Minibinder mutants against Aeropyrum pernix elongation factor 1-beta

The target is elongation factor 1-beta from Aeropyrum pernix.

Target sequence: MARVAVVVKVYPDDVSIDPKTLAERIKSKLPSGYEVLAEGEEPIAFGLKALKLVIAMNEDTEGGTEEVEQLLKNIEGVQEVEVENVSRMQ

Starting minibinder sequence: GKNSDLFILEDEDGNLYIISIAQKSEEEADIDFFIRDKDDKSYFYNFSSKKKLADFIIKESSNFKPSIIKEAFEILKNQ

In silico complex, binder last:
């Protein structure tokens, strides 16, 4: 069955939060059906970095990307989540 | 793809390469290049144009299998 890949930008709620620590926290809390394919970090402002993730999920997930956005927003240290790209994996 | 697209490539060693292209104009794009190597280490680069990604791939060509170089240039040619 086809999956979709979602590129998300995750804004930490504190400059002291290490993006790698946040990525590990996210990986530990995502339910089955979601897979983190890759990660990176990107400067947002002076001293502040966002976490970038590519997350695979099933194409037929109800609500599209909304479910994963809400899951991420509820993780400790996450201030905001922005979906930057969504594409079918082929 | 048209305005945005995402491409996932894997080499024979199990290294994963992800190219996310969000076209902004004829000359400008927001391009994310993610790498997850076979040892689960991640690398990330952002480019403001297709040419800049192409130049990076050429500059770092010894770090990529020929098949990945070929596939990446096919993606860039067709976008």
């Amino acid at each position: 069955m086809a999956r979709v890949a979602v590129v998300v930008k995750v804004y930490p709620d504190d400059v002291s939060i290490d993006p790698k620590t946040l990525a590990e926290r996210i990986k530990s809390k995502l339910p089955s059906g979601y897979e983190v394919l890759a990660e990176g970090e990107e400067p947002i402002a002076f001293g502040l970095k966002a976490l970038k993730l590519v997350i695979a999920m099933n194409e037929d997930t109800e609500g599209g990307t909304e479910e994963v956005e809400q899951l991420l927003k509820n993780i400790e240290g996450v201030q905001e989540v922005e979906v930057e790209n969504v594409s079918r994996m082929q | 793809g048209k305005n945005s697209d995402l491409f996932i490539l894997e080499d024979e060693d199990g290294n994963l390469y992800i190219i996310s292209i969000a076209q902004k104009s004829e000359e400008e794009a927001d391009i994310d290049f993610f790498i997850r190597d076979k040892d689960d280490k991640s690398y990330f680069y952002n480019f403001s144009s297709k040419k800049k990604l192409a130049d990076f791939i050429i500059k770092e060509s010894s770090n990529f299998k020929p098949s990945i170089i070929k596939e990446a240039f096919e993606i860039l040619k067709n976008q």

All structures and binding effects described here are computed, and none has been tested by experiment.

1. F44->Y leaves predicted binding about the same as in the starting design, which serves as the first reference. On binder strand 4, F44 lies against target G40, E41 and K52. Tyrosine keeps these contacts and adds a hydrogen bond to K52, while binder D5 loses its backbone hydrogen bond to target N85. Either aromatic ring appears to suit this patch, and the reference keeps F44.

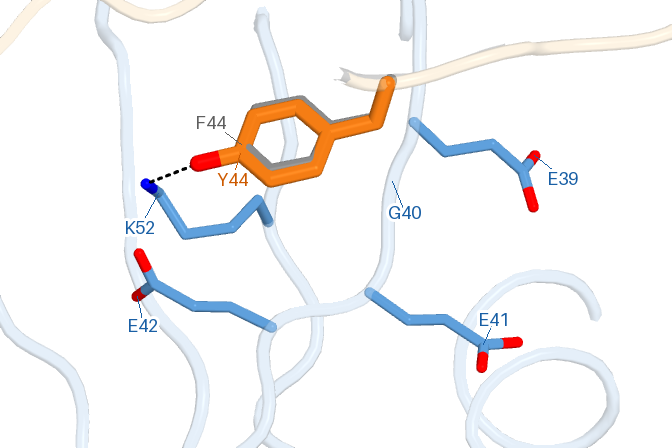
F44->Y near target E39, G40, E41, E42 and K52, with the old side chain in gray, the new one in orange and target residues in blue. Here and below, any dashes link polar atoms that lie close in one sampled model; the text follows the consensus of the predictions, so the two can differ.

2. L16->D + I21->Q + S42->Y gives weaker predicted binding and is dropped. L16, on binder strand 2, rests against target L37, whereas aspartate finds no stable partner. Binder position 21 still only grazes target N85, and Y42 meets target E39 as serine does. Elsewhere, binder K24 gains a salt bridge to target E84, but binder F34 loses target V7 and binder R36 loses its hydrogen bond to the target L37 backbone. Replacing a hydrophobic contact with a charge may contribute, although the mutations cannot be separated.

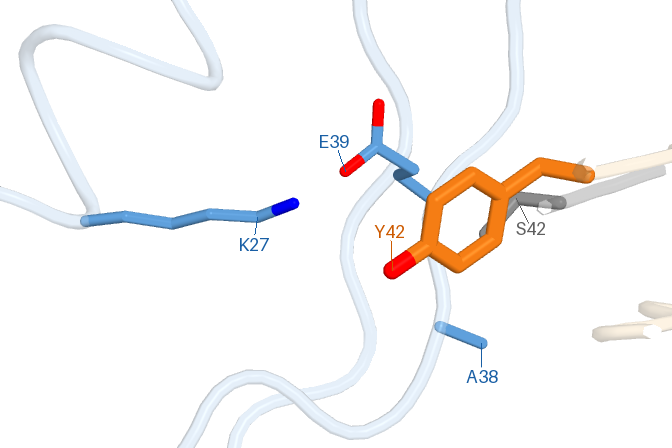
S42->Y with target K27, A38 and E39.

3. S42->N is predicted to be helpful, and this mutant becomes the reference. Serine at this strand 4 position of the binder touches target E39. Asparagine keeps the contact and also forms a hydrogen bond to the E39 backbone, with no change elsewhere. The somewhat longer side chain probably reaches this part of the target more easily.

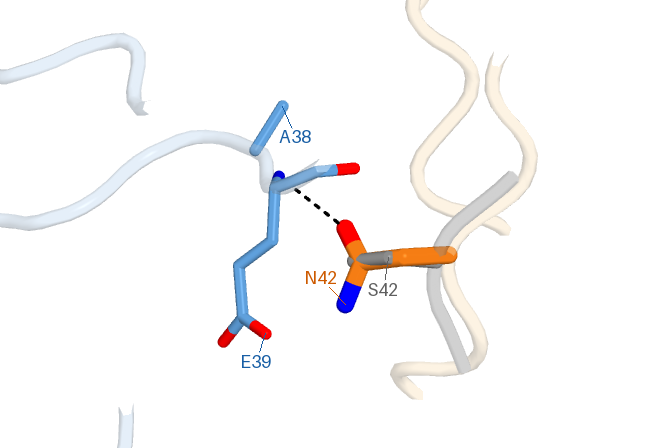
S42->N beside target A38 and E39.

4. With L6->I, predicted affinity is higher, and I6 joins N42 in the reference. On binder strand 1, leucine contacts target A5, V7 and S87. Isoleucine extends that footprint to target N85 and V86, and binder I21 gains a backbone hydrogen bond to N85. The two side chains are the same size, so shape is the likely reason: isoleucine branches closer to the backbone, favors strands and may sit more snugly on the target sheet.

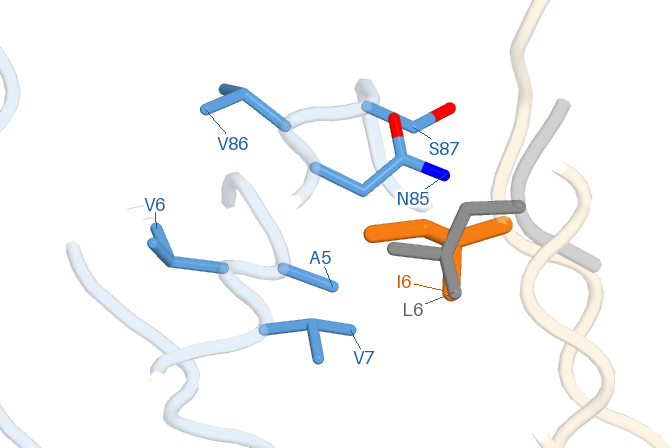
L6->I among target A5, V6, V7, N85, V86 and S87.

5. Computed binding goes down sharply with I6->L + D32->E + N42->S, so the reference stands. Binder L6 now contacts only target S87, and binder S20 and I21 lose their hydrogen bonds to target N85. On binder strand 3, E32 retains aspartate's salt bridge to target K52, and binder S42 here bonds to the target E39 backbone as asparagine does. Undoing both earlier gains plausibly contributes, but the share of each mutation is unknown.

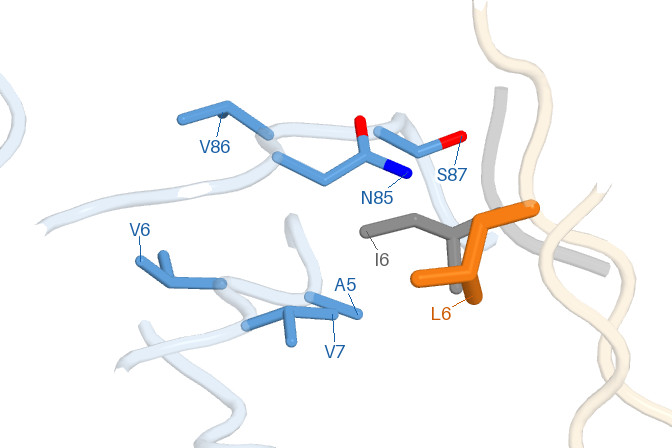
I6->L with target A5, V6, V7, N85, V86 and S87.

6. D5->K is predicted to be harmless, with no gain that would change the reference. This strand 1 residue of the binder makes a backbone hydrogen bond to target N85 both before and after. Backbone atoms are common to aspartate and lysine, which may explain why reversing the charge matters so little.

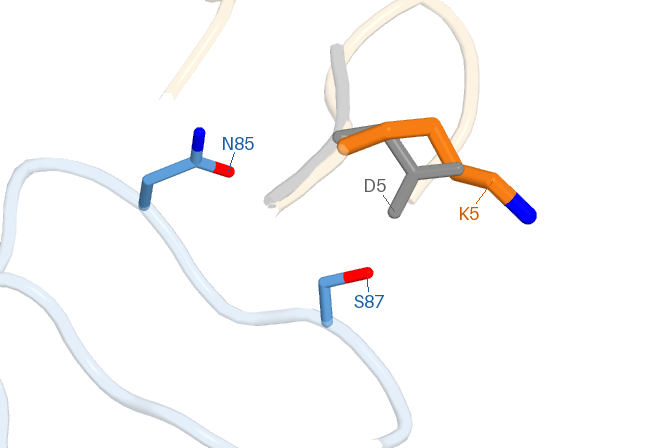
D5->K near target N85 and S87.

7. Y43->N makes no appreciable difference to predicted affinity and is not kept. On binder strand 4, both tyrosine and asparagine only brush target E39, so the ring seems to contribute little to the interface. Binder S4 gains a hydrogen bond to target S87 and binder R36 settles against target L37 and A38, without a net benefit.

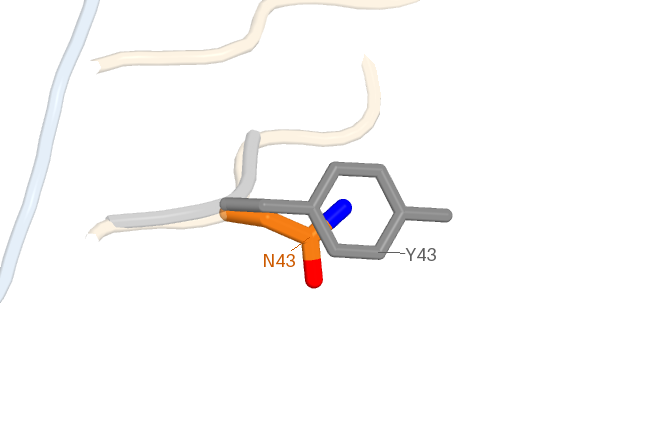
Y43->N, with no target residue near enough to be drawn.

8. The mutant I6->D + I18->L + D32->Y is expected to be a much weaker binder and is discarded. It cannot be placed reliably on the target, so its new contacts are unknown. In the reference, binder I6 covers target A5 and V7, binder I18 on strand 2 meets target L37 and V54, and binder D32 pairs with target K52. Putting a charge on a hydrophobic patch and removing a salt bridge are both plausible costs, though neither is isolated here.

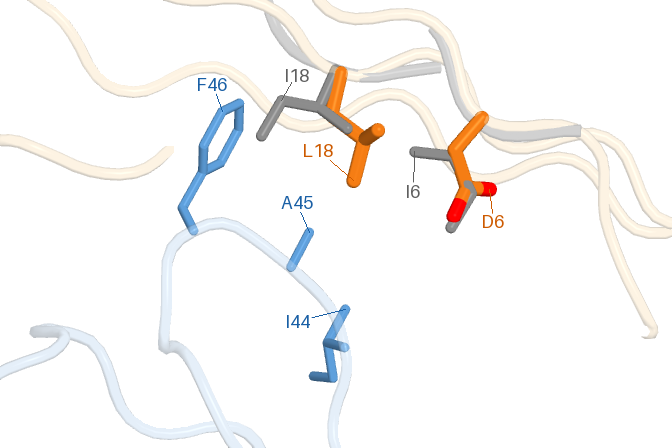
I6->D and I18->L, with the reference overlaid on the mutant's pose and target I44, A45 and F46 drawn.

9. F34->L makes predicted binding much weaker, and F34 stays. From binder strand 3, the phenylalanine spans target V7, A38, E39, K52 and V54. Leucine holds on to A38, E39 and V54 but no longer reaches V7 or K52, and binder I21 loses its backbone hydrogen bond to target N85. Since leucine is also hydrophobic, the site appears to need the breadth of the ring, which bridges several target strands.

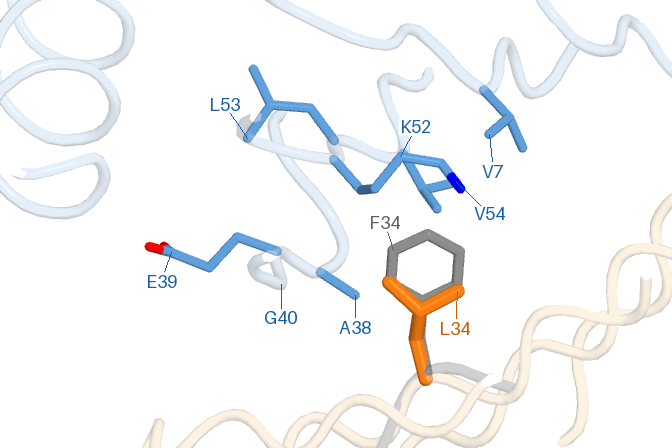
F34->L facing target V7, A38, E39, G40, K52, L53 and V54.

10. Computed binding holds steady with S4->H, and the reference is unchanged. Serine at this position on binder strand 1 has no lasting contact with the target, and histidine only skims target E84 through S87. The larger side chain seems to be accommodated without finding a real partner.

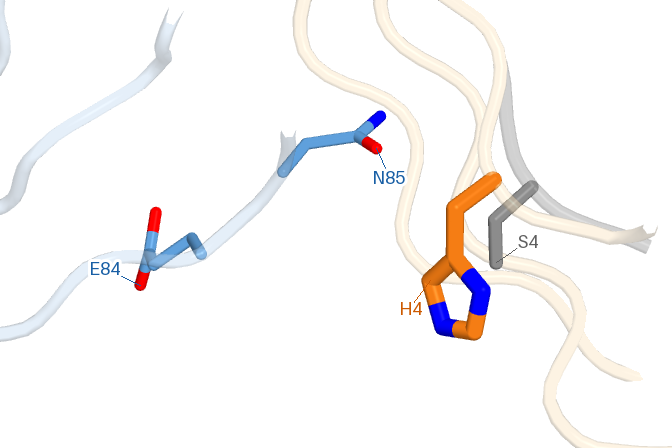
S4->H near target E84 and N85.

11. D5->G + N42->F + N46->M has about the same predicted affinity as the reference and is not carried forward. Binder G5 keeps the backbone hydrogen bond to target N85. Binder F42 gives up the hydrogen bond to target E39 and lies across A38 and E39, while M46, also on strand 4, leans on target E42, which asparagine hardly reaches. Binder L16 loses target L37, and binder D32 is no longer near the like charge of target E42. Gains and losses may cancel, but the hydrogen bond from position 42 is evidently dispensable in this combination.

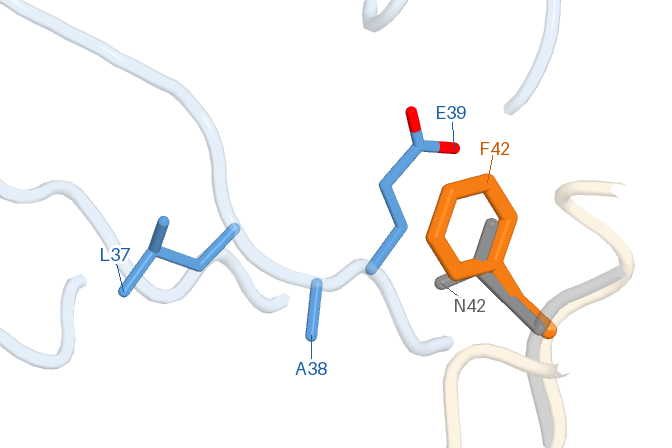
N42->F beside target L37, A38 and E39.

12. A22->N + D32->F + F34->V is predicted to be very harmful and is rejected. No dependable bound arrangement emerges. In the reference, binder A22 on strand 2 is only marginally in contact with target N85, whereas binder D32 supplies the salt bridge to target K52 and binder F34 covers the patch around target V7 and V54. Valine is smaller than the leucine of mutant 9, making position 34 a likely contributor, though the other mutations may add to the loss.

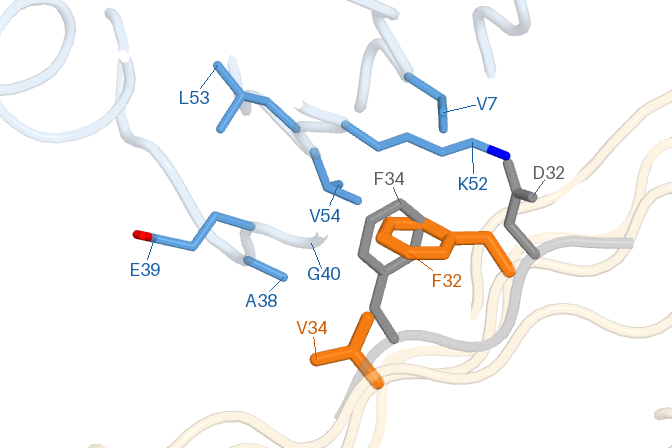
F34->V and D32->F with target V7, A38, E39, G40, K52, L53 and V54.

13. Predicted binding is slightly stronger with D5->K + A22->K + N46->M, and all three enter the reference. Binder K5 keeps the backbone hydrogen bond to target N85. Binder K22 reaches farther than alanine, lying along N85 and bonding to the target E84 backbone, and binder M46 again rests on target E42. Binder S4 also gains a hydrogen bond to N85, and binder D32 is no longer close to E42. The longer side chains at 22 and 46 may extend the interface, but neither is tested alone.

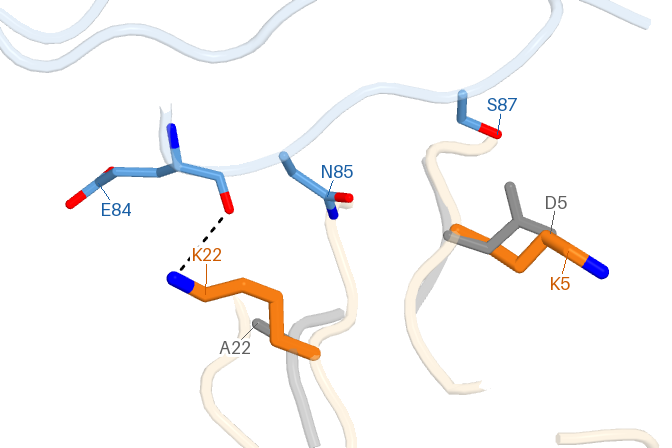
D5->K and A22->K near target E84, N85 and S87.

14. S20->N is neutral for predicted binding, so serine remains. On binder strand 2, both residues form a hydrogen bond to target N85, and asparagine also touches target V7. Binder G1 gains a backbone hydrogen bond to target E84, but binder S4 and K5 lose their bonds to N85 and binder K22 comes near the like charge of target K52. These shifts appear to offset one another.

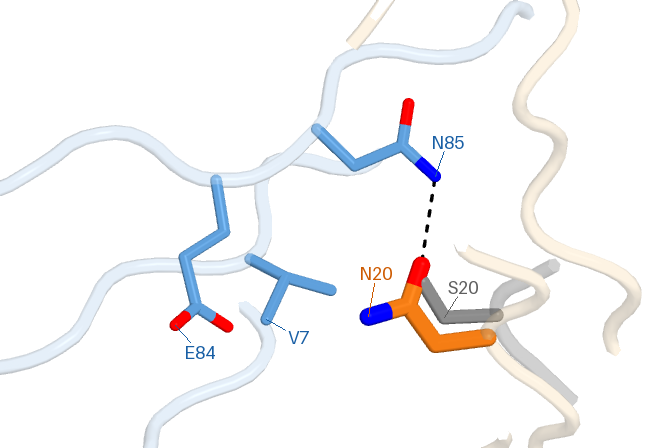
S20->N with target V7, E84 and N85.

15. Predicted affinity is essentially unchanged by D32->E, which is not adopted. Either acid on the binder forms the salt bridge to target K52 while sitting near target E84. The longer glutamate also approaches target E42, and binder F34 loses its contact with target V7. Negative charge seems to matter more here than length, which suggests that the loss in mutant 5 owes more to its other mutations.

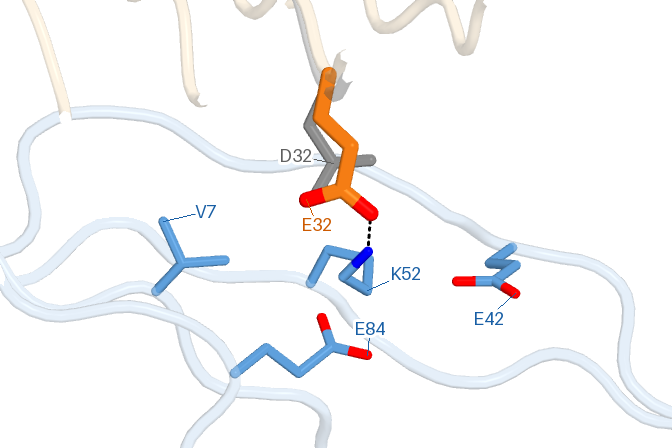
D32->E among target V7, E42, K52 and E84.

16. K5->G neither raises nor lowers computed binding noticeably, and the reference keeps K5. The backbone hydrogen bond to target N85 survives removal of the side chain, although binder S4 loses its own bond to N85. Together with mutant 6, this suggests that binder position 5 works mainly through its backbone.

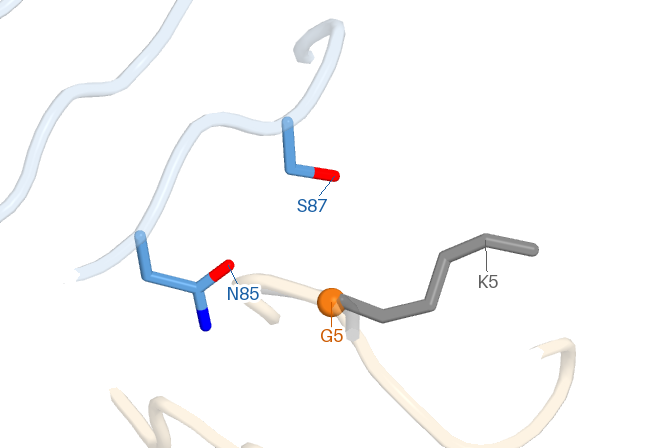
K5->G near target N85 and S87.

17. With S4->Q + I6->H + I8->Y, predicted affinity is far lower, and the mutant is set aside. Its position on the target is too uncertain for contacts to be assigned. All three mutations fall on binder strand 1, where in the reference S4 bonds to target N85, I6 covers target A5, V7 and N85 through S87, and I8 meets target M89. Bulkier, more polar rings may fit poorly in place of the isoleucines, but no single mutation can be blamed.

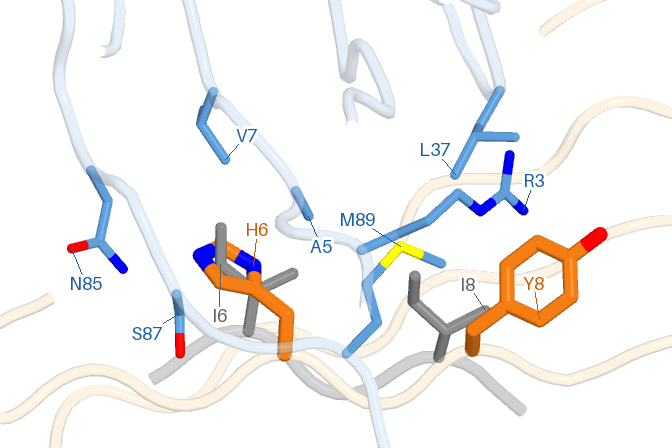
I6->H and I8->Y with target R3, A5, V7, L37, N85, S87 and M89.

18. D32->R is expected to give a far weaker binder, so D32 is retained. The mutant has no trustworthy modeled placement, and any explanation rests on the reference, where binder D32 pairs with target K52 close to target E84. Arginine would replace that salt bridge with repulsion from K52 and add bulk. The nearby target acids apparently do not compensate, and the tolerance of glutamate in mutant 15 fits a need for negative charge.

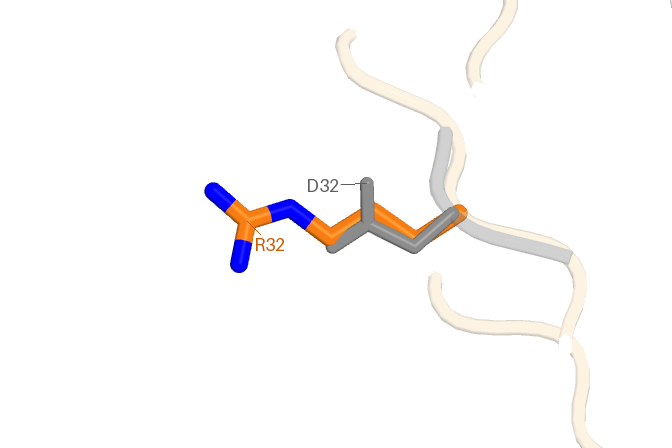
D32->R, with the reference overlaid on the mutant's pose and no target residue within drawing range.

19. I18->T is predicted to be harmless but does not displace the reference. Binder I18 touches target L37 and V54, while the smaller threonine keeps only V54. Binder L16 and R36 also lose their contacts with L37, while binder I6 picks up target V6 and binder F34 picks up target G40. Threonine shares isoleucine's branching near the backbone, which may be enough here, and the L37 contacts look less critical than those of F34.

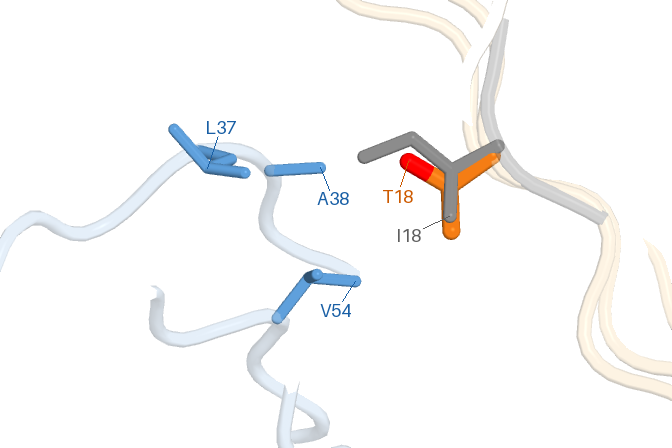
I18->T beside target L37, A38 and V54.

The best design overall is mutant 13, which differs from the start by D5->K + L6->I + A22->K + S42->N + N46->M. Its predicted binding is far stronger than that of the starting design, and its interface is modeled with confidence.

Final minibinder sequence: GKNSKIFILEDEDGNLYIISIKQKSEEEADIDFFIRDKDDKNYFYMFSSKKKLADFIIKESSNFKPSIIKEAFEILKNQ

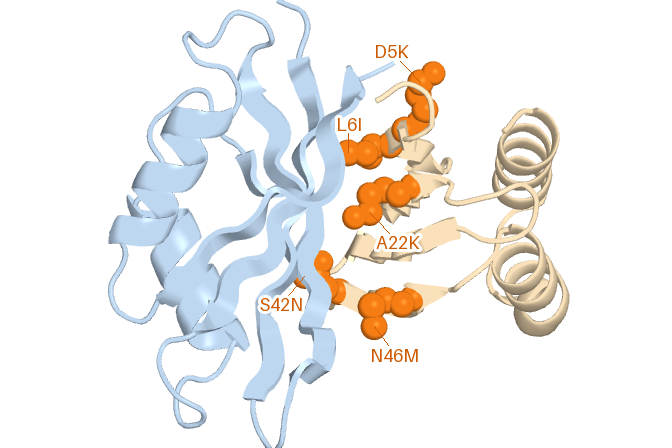
The whole final complex, with the target in pale blue, the binder in pale orange and the side chains that differ from the start as orange spheres.

For this target, the predictions favor a binder sheet that lays hydrophobic side chains across the target's strands, with positions 6, 32 and 34 carrying the interface. Position 6 does best with isoleucine over target A5, V7 and N85 through S87. Position 34 favors a broad aromatic ring spanning target V7, A38, E39, K52 and V54. Position 32 calls for aspartate or glutamate to pair with target K52, despite the target acids nearby.

Around this core, the predictions prefer asparagine to serine at binder position 42, against target E39, and accept phenylalanine or tyrosine at 44. Binder K22 and M46, reaching target E84 and E42 respectively, belong to a combination with a slight predicted benefit. Binder positions 4, 5, 18, 20 and 43 tolerate the single mutations tried.

The clearest things to avoid are a smaller side chain at binder position 34 and a positive charge at 32. Charged or more polar replacements at the binder's hydrophobic positions 6, 8 and 16, and aromatic rings at 32, also accompany weaker predicted binding, though that evidence comes only from combined mutations.